Biochemist: An arginine sits amid the strands of this site on the head-to-tail stopper from Roseobacteraceae. The target's sequence is: MTIDAGSASIFFDPAVFGTPATFFPVEGGSWPIDGIYSEAYALAQSGPGVASTAPIYTIDATTQPRTPTQDDRLTISGKGDFVVNDPQPDGSGLIRLILERA

The starting nanobody, numbered sequentially rather than by an antibody scheme, is: EVQLQASGGGLVQAGGSLRLSCAASGSISSLGWLAWYRQSPGKERELVAKSWKSYRKYADSVKGRFTISNDAAKNTVDLQMNSLKPEDTAVYYCNADLQGPGYSYGDGNDVWGQGTQVTVSS

Predicted complex (target, then binder):
């Protein structure tokens, strides 16, 4: 074992690189999370002459009490209130939360 | 603690309208989901509509006919029901998620109002 295992975790550290948020699961309660806020064009057809973006919040799914699901809520610091529409795991332990503004 | 009280039910002819109101004893701005459910005889309770902030979601069977709204000044969550059908006959219940300090994940932190009967005659 090497200290490099701790070094590998530095490349995605929500406490260092993330934007803080409060997560509100549908079961009640709340917990703090950190994630990367971004905006990306939705794959659902925008159609000619219509362009739209969706808010995305990418988090480390392995550090959560459970995996986020549709209708969970979050308040992202400096960004506002959101509802999880579509959680998309990426196979690396990260999950992209496609959000809808509340 | 938060308490909810539903009102506005009654008997109405098909095609008519009713407005249900759910009054909360605490501030609704500190709550999570605010919702209306209904239960018809012999069926399980089902979601009719829910809201949080400006987000709204409706059951397919009521889209375009029902509107959920909240009023922070009156501390109410209302359900405007238009174009009523006999299938809408049910006891309607309001529900709110409790959140914030003192509420634990997984404890089912919500509160239910008393039901109000809606009967739609053909």
């Amino acid at each position: 074992m090497t200290i490099d295992a701790g070094s590998a975790s530095i490349f995605f550290d929500p406490a260092v690189f993330g934007t803080p948020a409060t997560f509100f699961p549908v079961e009640g309660g709340s917990w703090p999370i950190d994630g990367i806020y971004s905006e990306a064009y939705a794959l659902a057809q925008s159609g000619p002459g219509v362009a739209s973006t969706a808010p995305i919040y990418t988090i480390d799914a392995t550090t959560q009490p459970r995996t986020p699901t549709q209708d969970d809520r979050l308040t992202i610091s400096g960004k506002g209130d959101f509802v999880v529409n579509d959680p998309q795991p990426d196979g690396s332990g990260l999950i992209r939360l496609i959000l809808e503004r509340a | 603690e938060v308490q909810l009280q539903a009102s506005g039910g009654g008997l109405v002819q098909a095609g008519g309208s009713l407005r249900l109101s759910c009054a909360a004893s605490g501030s609704i701005s500190s709550l999570g989901w605010l919702a209306w459910y209904r239960q018809s005889p012999g069926k399980e309770r089902e979601l009719v509509a829910k809201s949080w902030k400006s987000y709204r979601k409706y059951a397919d069977s009521v889209k375009g006919r029902f509107t959920i709204s909240n009023d922070a000044a009156k501390n109410t969550v209302d359900l405007q029901m238009n174009s009523l059908k006999p299938e809408d006959t049910a006891v309607y219940y309001c529900n709110a998620d409790l959140q914030g300090p003192g509420y634990s994940y997984g404890d089912g932190n919500d509160v239910w109002g008393q039901g109000t009967q809606v009967t739609v005659s053909s």

How do they meet?

Structural biologist: That arginine is the target's Arg73, and the binder's Trp33, Trp52 and Gln99 gather around it. Nearby, binder lysines pair with the target's Asp71 and Asp81, while CDR3 reaches the loop following the target's Phe24. All structures and changes in binding here are computed predictions, not measurements.

Biochemist: What does leucine in place of the binder's Asp107, in CDR3, do?

Structural biologist: Predicted affinity falls. Asp107 has no stable contact with the target, so lost contacts don't explain why the mutant cannot be placed reliably. The starting design remains the baseline.

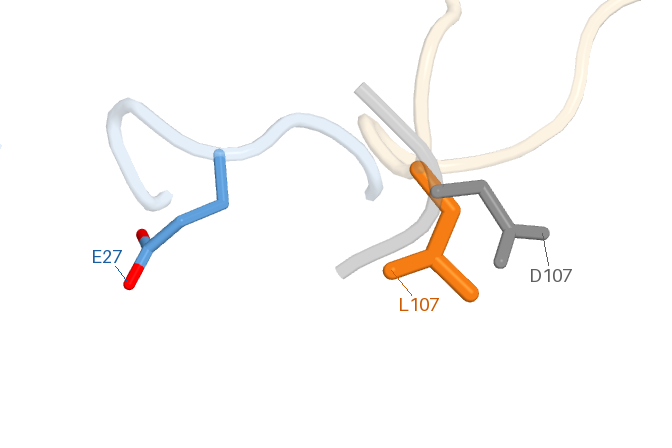
Leucine replaces Asp107 near the target's Glu27, overlaid on the earlier pose, with the old side chain gray, the new one orange and target residues blue. The close-ups each come from a single predicted structure, whose polar contacts are dashed; the text counts only contacts that most of the models share.

Biochemist: What about threonine in place of Ser54 in CDR2, with asparagine in place of both Asp97 and Gln99 in CDR3?

Structural biologist: Predicted affinity is higher, and this becomes the baseline. Asp97 only grazes the target, whereas Asn97, whose amide can donate hydrogen bonds, bonds to the target's Val26 backbone. Thr54 keeps the bond to the target's Ala102 backbone, and Asn99 still lies against Phe24 and bonds to Arg73. The new bond may help, but the substitutions aren't separated.

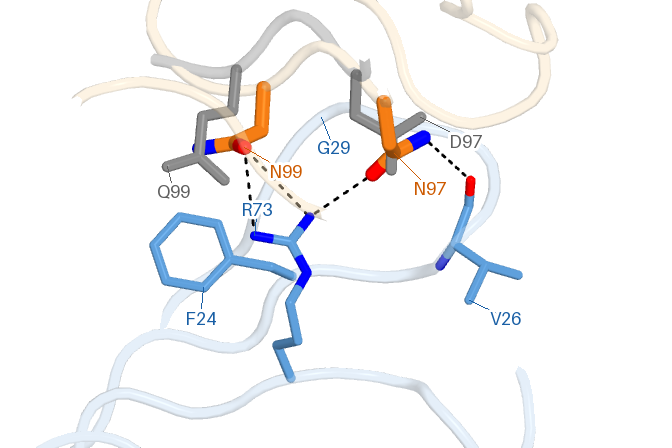
Asparagines replace Asp97 and Gln99 beside the target's Phe24, Val26, Gly29 and Arg73.

Biochemist: And lysine in place of Tyr55, in CDR2?

Structural biologist: The predicted effect is strongly negative. The baseline's tyrosine rests against the target's Val83, Glu100 and Ala102 and hydrogen-bonds to Glu100. Lysine could in principle pair with that glutamate, yet no reliable pose emerges, suggesting that the ring's broad surface matters.

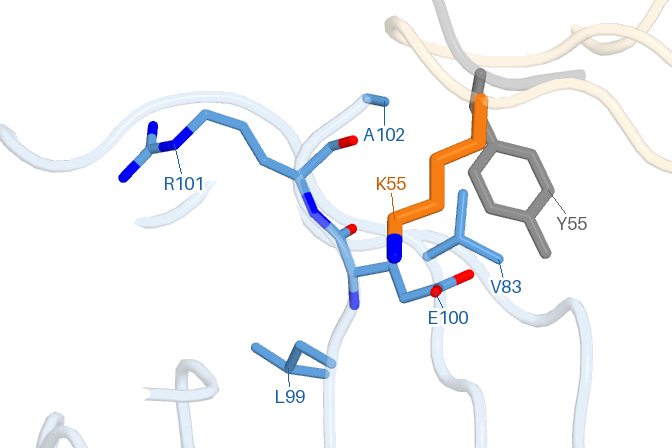
Lysine replaces Tyr55, overlaid near the target's Val83, Glu100 and Ala102.

Biochemist: Suppose it's aspartate in place of Tyr55, plus glutamine in place of Leu98 in CDR3?

Structural biologist: That is a much poorer predicted binder, with no dependable placement. Aspartate removes the ring and would bring negative charge near the target's Glu100. Leu98 only brushes the target's Gly28, though its replacement may contribute. Neither substitution is kept.

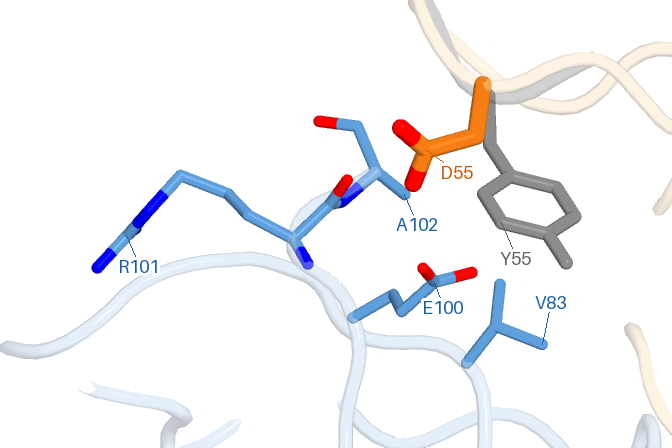
Aspartate replaces Tyr55, overlaid near the target's Val83, Glu100 and Ala102.

Biochemist: How does arginine in place of Gly100, in CDR3, fare?

Structural biologist: Predicted affinity rises, making this the baseline. The glycine has no steady contact, but Arg100 hydrogen-bonds through its backbone to the target's Ser30. The backbones of the binder's Asn99 and Gly102 also engage Ser30, and that of Leu98 bonds to the target's Gly29. Replacing a flexible glycine may settle the loop against this stretch.

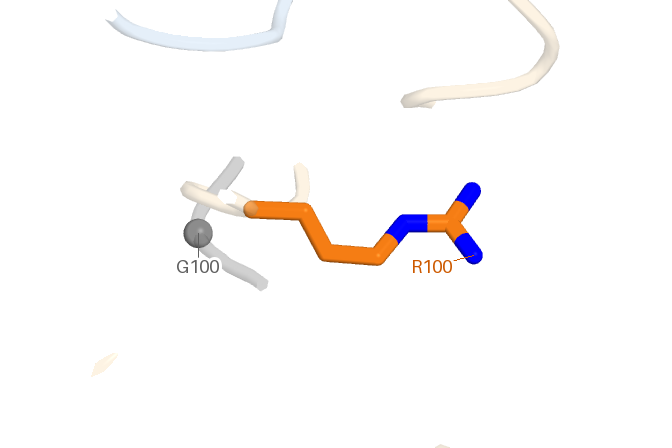
Arginine replaces Gly100, with no target residue close enough to be drawn.

Biochemist: Then aspartate in place of Ser29 in CDR1, with asparagine in place of Asp110 in CDR3?

Structural biologist: The predicted effect is positive, and both join the baseline. The binder's position 29 stays clear of the target. Asn110 bonds to the target's Glu27 backbone, where the aspartate makes no lasting contact, and Asn97 now rests on the target's Gly28. A neutral amide plausibly suits this acidic neighborhood, though neither substitution is tested alone.

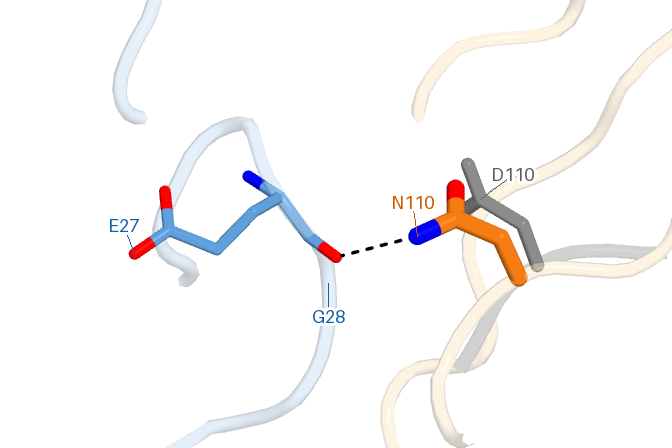
Asparagine replaces Asp110 beside the target's Glu27 and Gly28.

Biochemist: What happens with phenylalanine in place of both Trp52 in CDR2 and Tyr103 in CDR3?

Structural biologist: Predicted affinity is lower, so the baseline stands. Trp52 spans the target's Arg73, Asp81, Phe82, Val83 and Ala102. The smaller ring loses Phe82 and Val83, and Tyr55 loses its bond to the target's Glu100. Phe103 lies on the target's Trp31 and Pro65 just as the tyrosine does, so I suspect position 52 more.

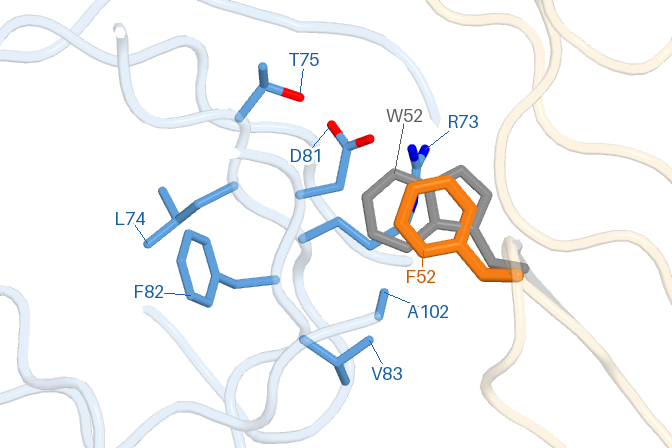
Phenylalanine replaces Trp52 among the target's Arg73, Asp81, Phe82, Val83 and Ala102.

Biochemist: Within CDR3, how about alanine in place of Asn99 and threonine in place of Gly106?

Structural biologist: Predicted affinity falls sharply, and both are dropped. Alanine still touches the target's Phe24, but the bonds to Arg73 and Ser30 disappear. Thr106 lacks the glycine's glancing contact with the target's Glu27. Elsewhere, Tyr55 loses its bond to the target's Glu100, and Asn109 leaves the target's Gly29.

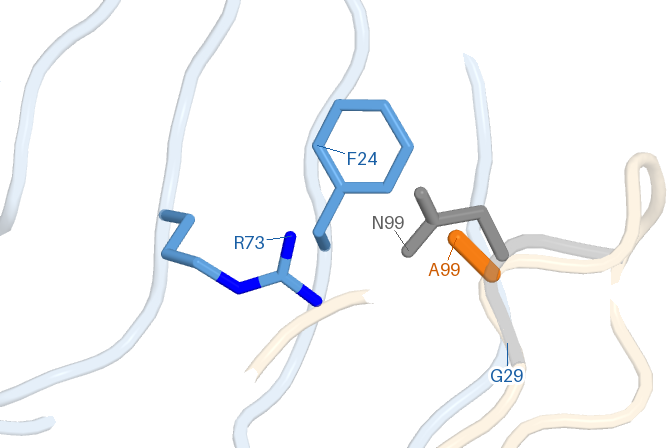
Alanine replaces Asn99 near the target's Phe24, Gly29 and Arg73.

Biochemist: And threonine in place of Asn99, on its own?

Structural biologist: Predicted affinity is far lower than the baseline's. Threonine keeps the contact with the target's Phe24 and the backbone bond to Ser30, but not the bond to Arg73, and Tyr55 again lets go of the target's Glu100. Asparagine and the original glutamine both reach Arg73, so an amide seems to supply what a short hydroxyl side chain cannot.

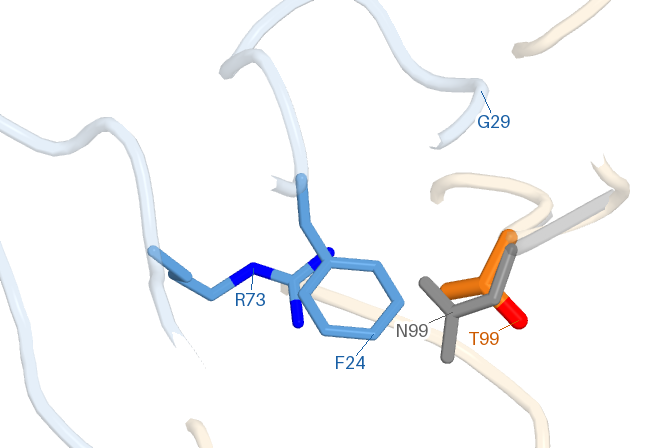
Threonine replaces Asn99 near the target's Phe24, Gly29 and Arg73.

Biochemist: Staying in CDR3, what of leucine in place of Gly102, phenylalanine in place of Tyr103 and glutamate in place of Gly106?

Structural biologist: This mutant is a far poorer predicted binder and is set aside. Its position on the target is uncertain. The baseline's Gly102 pairs backbones with the target's Ser30, an arrangement leucine might distort, while Glu106 could repel the target's Glu27. Phe103 preserves the ring contacts in the earlier mutant, but no single cause is established.

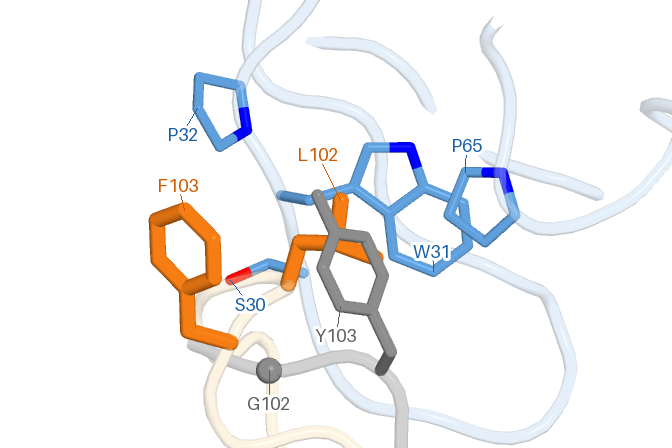
Leucine and phenylalanine replace Gly102 and Tyr103, overlaid near the target's Ser30, Trp31 and Pro65.

Biochemist: In CDR2, what about threonine in place of Lys50 and leucine in place of Lys53?

Structural biologist: Predicted affinity drops steeply, so both lysines stay. Lys50 forms a salt bridge with the target's Asp71, and Lys53 forms one with Asp81 while touching Ala102. Neutral side chains cannot replace those charge pairs, which may be why the mutant finds no convincing pose.

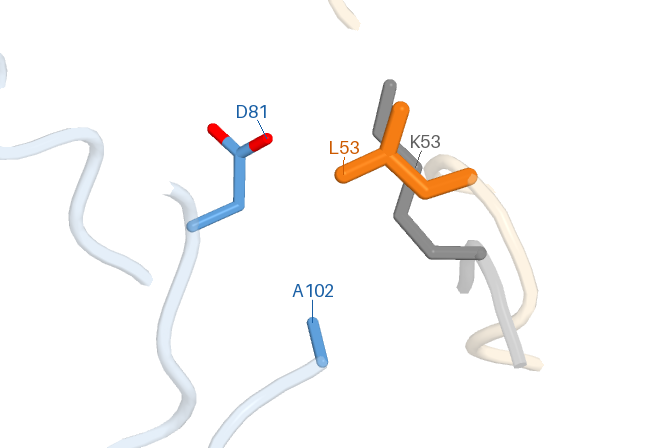
Leucine replaces Lys53 near the target's Asp81 and Ala102.

Biochemist: And arginine in place of Trp33, in CDR1?

Structural biologist: The predicted effect is heavily negative. Trp33 covers the target's Val26, Asp71, Arg73 and Val83 and bonds to the Asp71 backbone. With arginine, no trustworthy pose remains. It probably cannot fill the space of the flat ring, and it would put positive charge beside Arg73. The baseline keeps tryptophan.

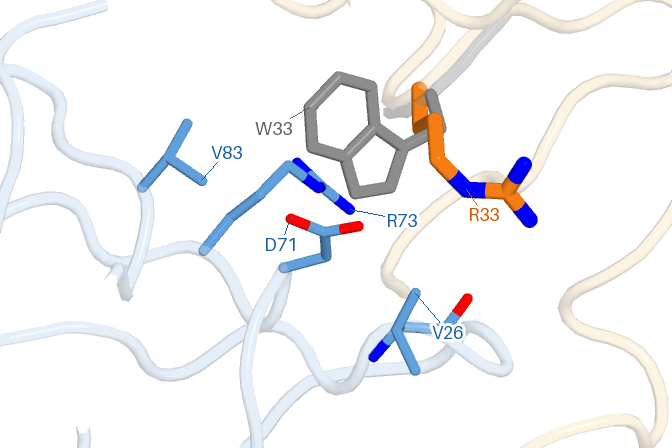
Arginine replaces Trp33, overlaid among the target's Val26, Asp71, Arg73 and Val83.

Biochemist: What does methionine in place of the binder's Arg100 do?

Structural biologist: Predicted affinity falls, and arginine stays. Methionine keeps the backbone bonds to the target's Ser30, although Asn109 loses contact with the target's Gly29. Those bonds therefore seem not to be arginine's whole advantage. Its charge may suit this acidic target, but no salt bridge shows that.

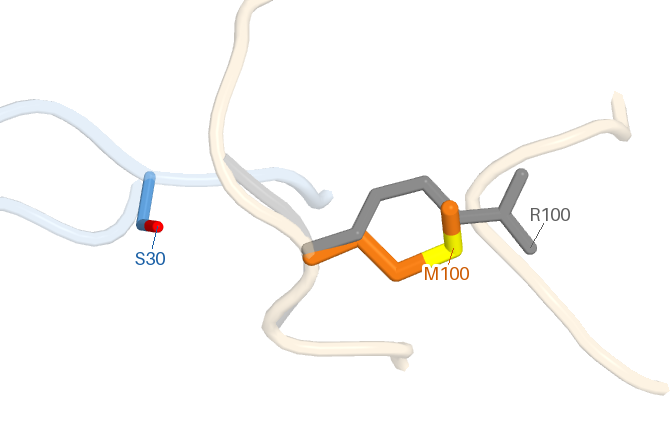
Methionine replaces Arg100 near the target's Ser30.

Biochemist: How about lysine in place of both Tyr55 and Gly106?

Structural biologist: Predicted affinity is much lower, with no settled pose, and the baseline holds. The ring against the target's Val83, Glu100 and Ala102 is gone again. Lys106 might complement the target's Glu27, but any benefit fails to offset a substitution that is already damaging alone.

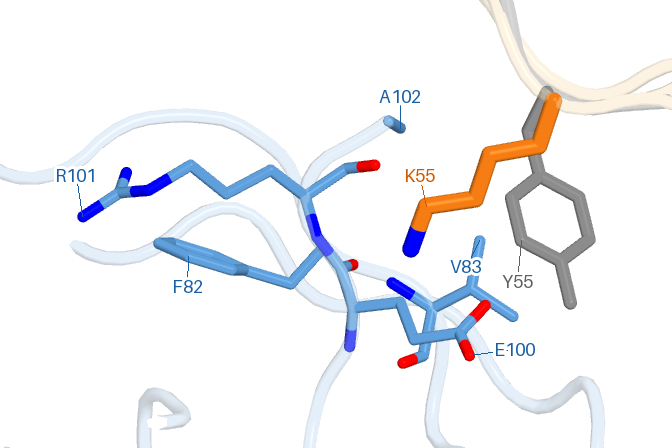
Lysine replaces Tyr55, overlaid near the target's Phe82, Val83, Glu100 and Ala102.

Biochemist: And tryptophan in place of Lys57 in CDR2, with threonine in place of Pro101 in CDR3?

Structural biologist: The predicted effect is again strongly negative, and neither is kept. Tryptophan gives up Lys57's salt bridge with the target's Asp71. Pro101 only skims the target's Ser30 but may shape the loop. Either change could explain why the mutant has no reliable placement.

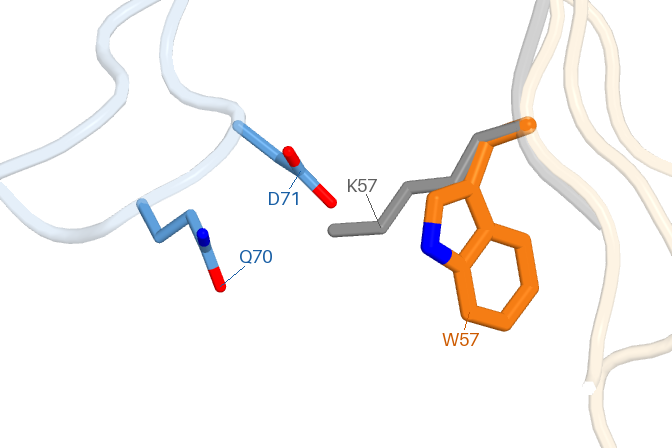
Tryptophan replaces Lys57, overlaid near the target's Gln70 and Asp71.

Biochemist: What about proline in place of Asn99 and valine in place of Gly102?

Structural biologist: Predicted affinity falls a long way, and no credible pose appears. Proline has neither a side-chain amide for the target's Arg73 nor a backbone NH to donate. Branched valine may also disturb the pairing that Gly102 makes with the target's Ser30. The baseline is unchanged.

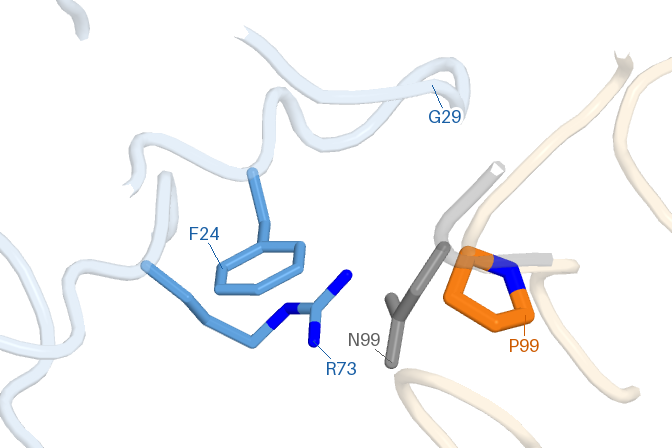
Proline replaces Asn99, overlaid near the target's Phe24, Gly29 and Arg73.

Biochemist: Which design comes out best overall?

Structural biologist: The one carrying Asp29, Thr54, Asn97, Asn99, Arg100 and Asn110. It is a far better predicted binder than the start, though its modelled interface is only moderately certain. Its sequence is: EVQLQASGGGLVQAGGSLRLSCAASGSIDSLGWLAWYRQSPGKERELVAKSWKTYRKYADSVKGRFTISNDAAKNTVDLQMNSLKPEDTAVYYCNANLNRPGYSYGDGNNVWGQGTQVTVSS

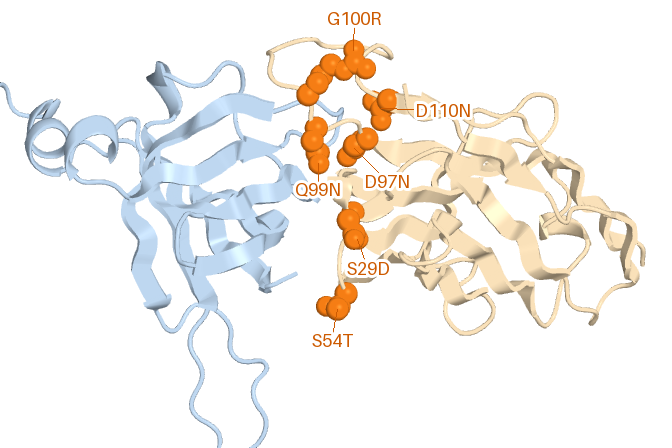
The final complex shows the target in pale blue, the binder in pale orange and the side chains that differ from the start as orange spheres.

Biochemist: So what does this target want from a binder?

Structural biologist: The predictions favor large aromatics over the target's Arg73, Val83 and Ala102, supplied by the binder's Trp33, Trp52 and Tyr55. They also favor keeping the binder's lysines at 50 and 57 opposite Asp71, and at 53 opposite Asp81, although the evidence comes from combined substitutions.

In CDR3, they favor an amide at 99 to reach the target's Arg73, arginine at 100, and backbone pairing with the target's Gly29 and Ser30. Asparagines at 97 and 110 appear to suit the backbone of the target's Val26 and Glu27. They argue against charged replacements for Trp33 or Tyr55 and against losing the amide at 99, and, less certainly, against shrinking Trp52, removing those lysines or adding bulk at the binder's Gly102.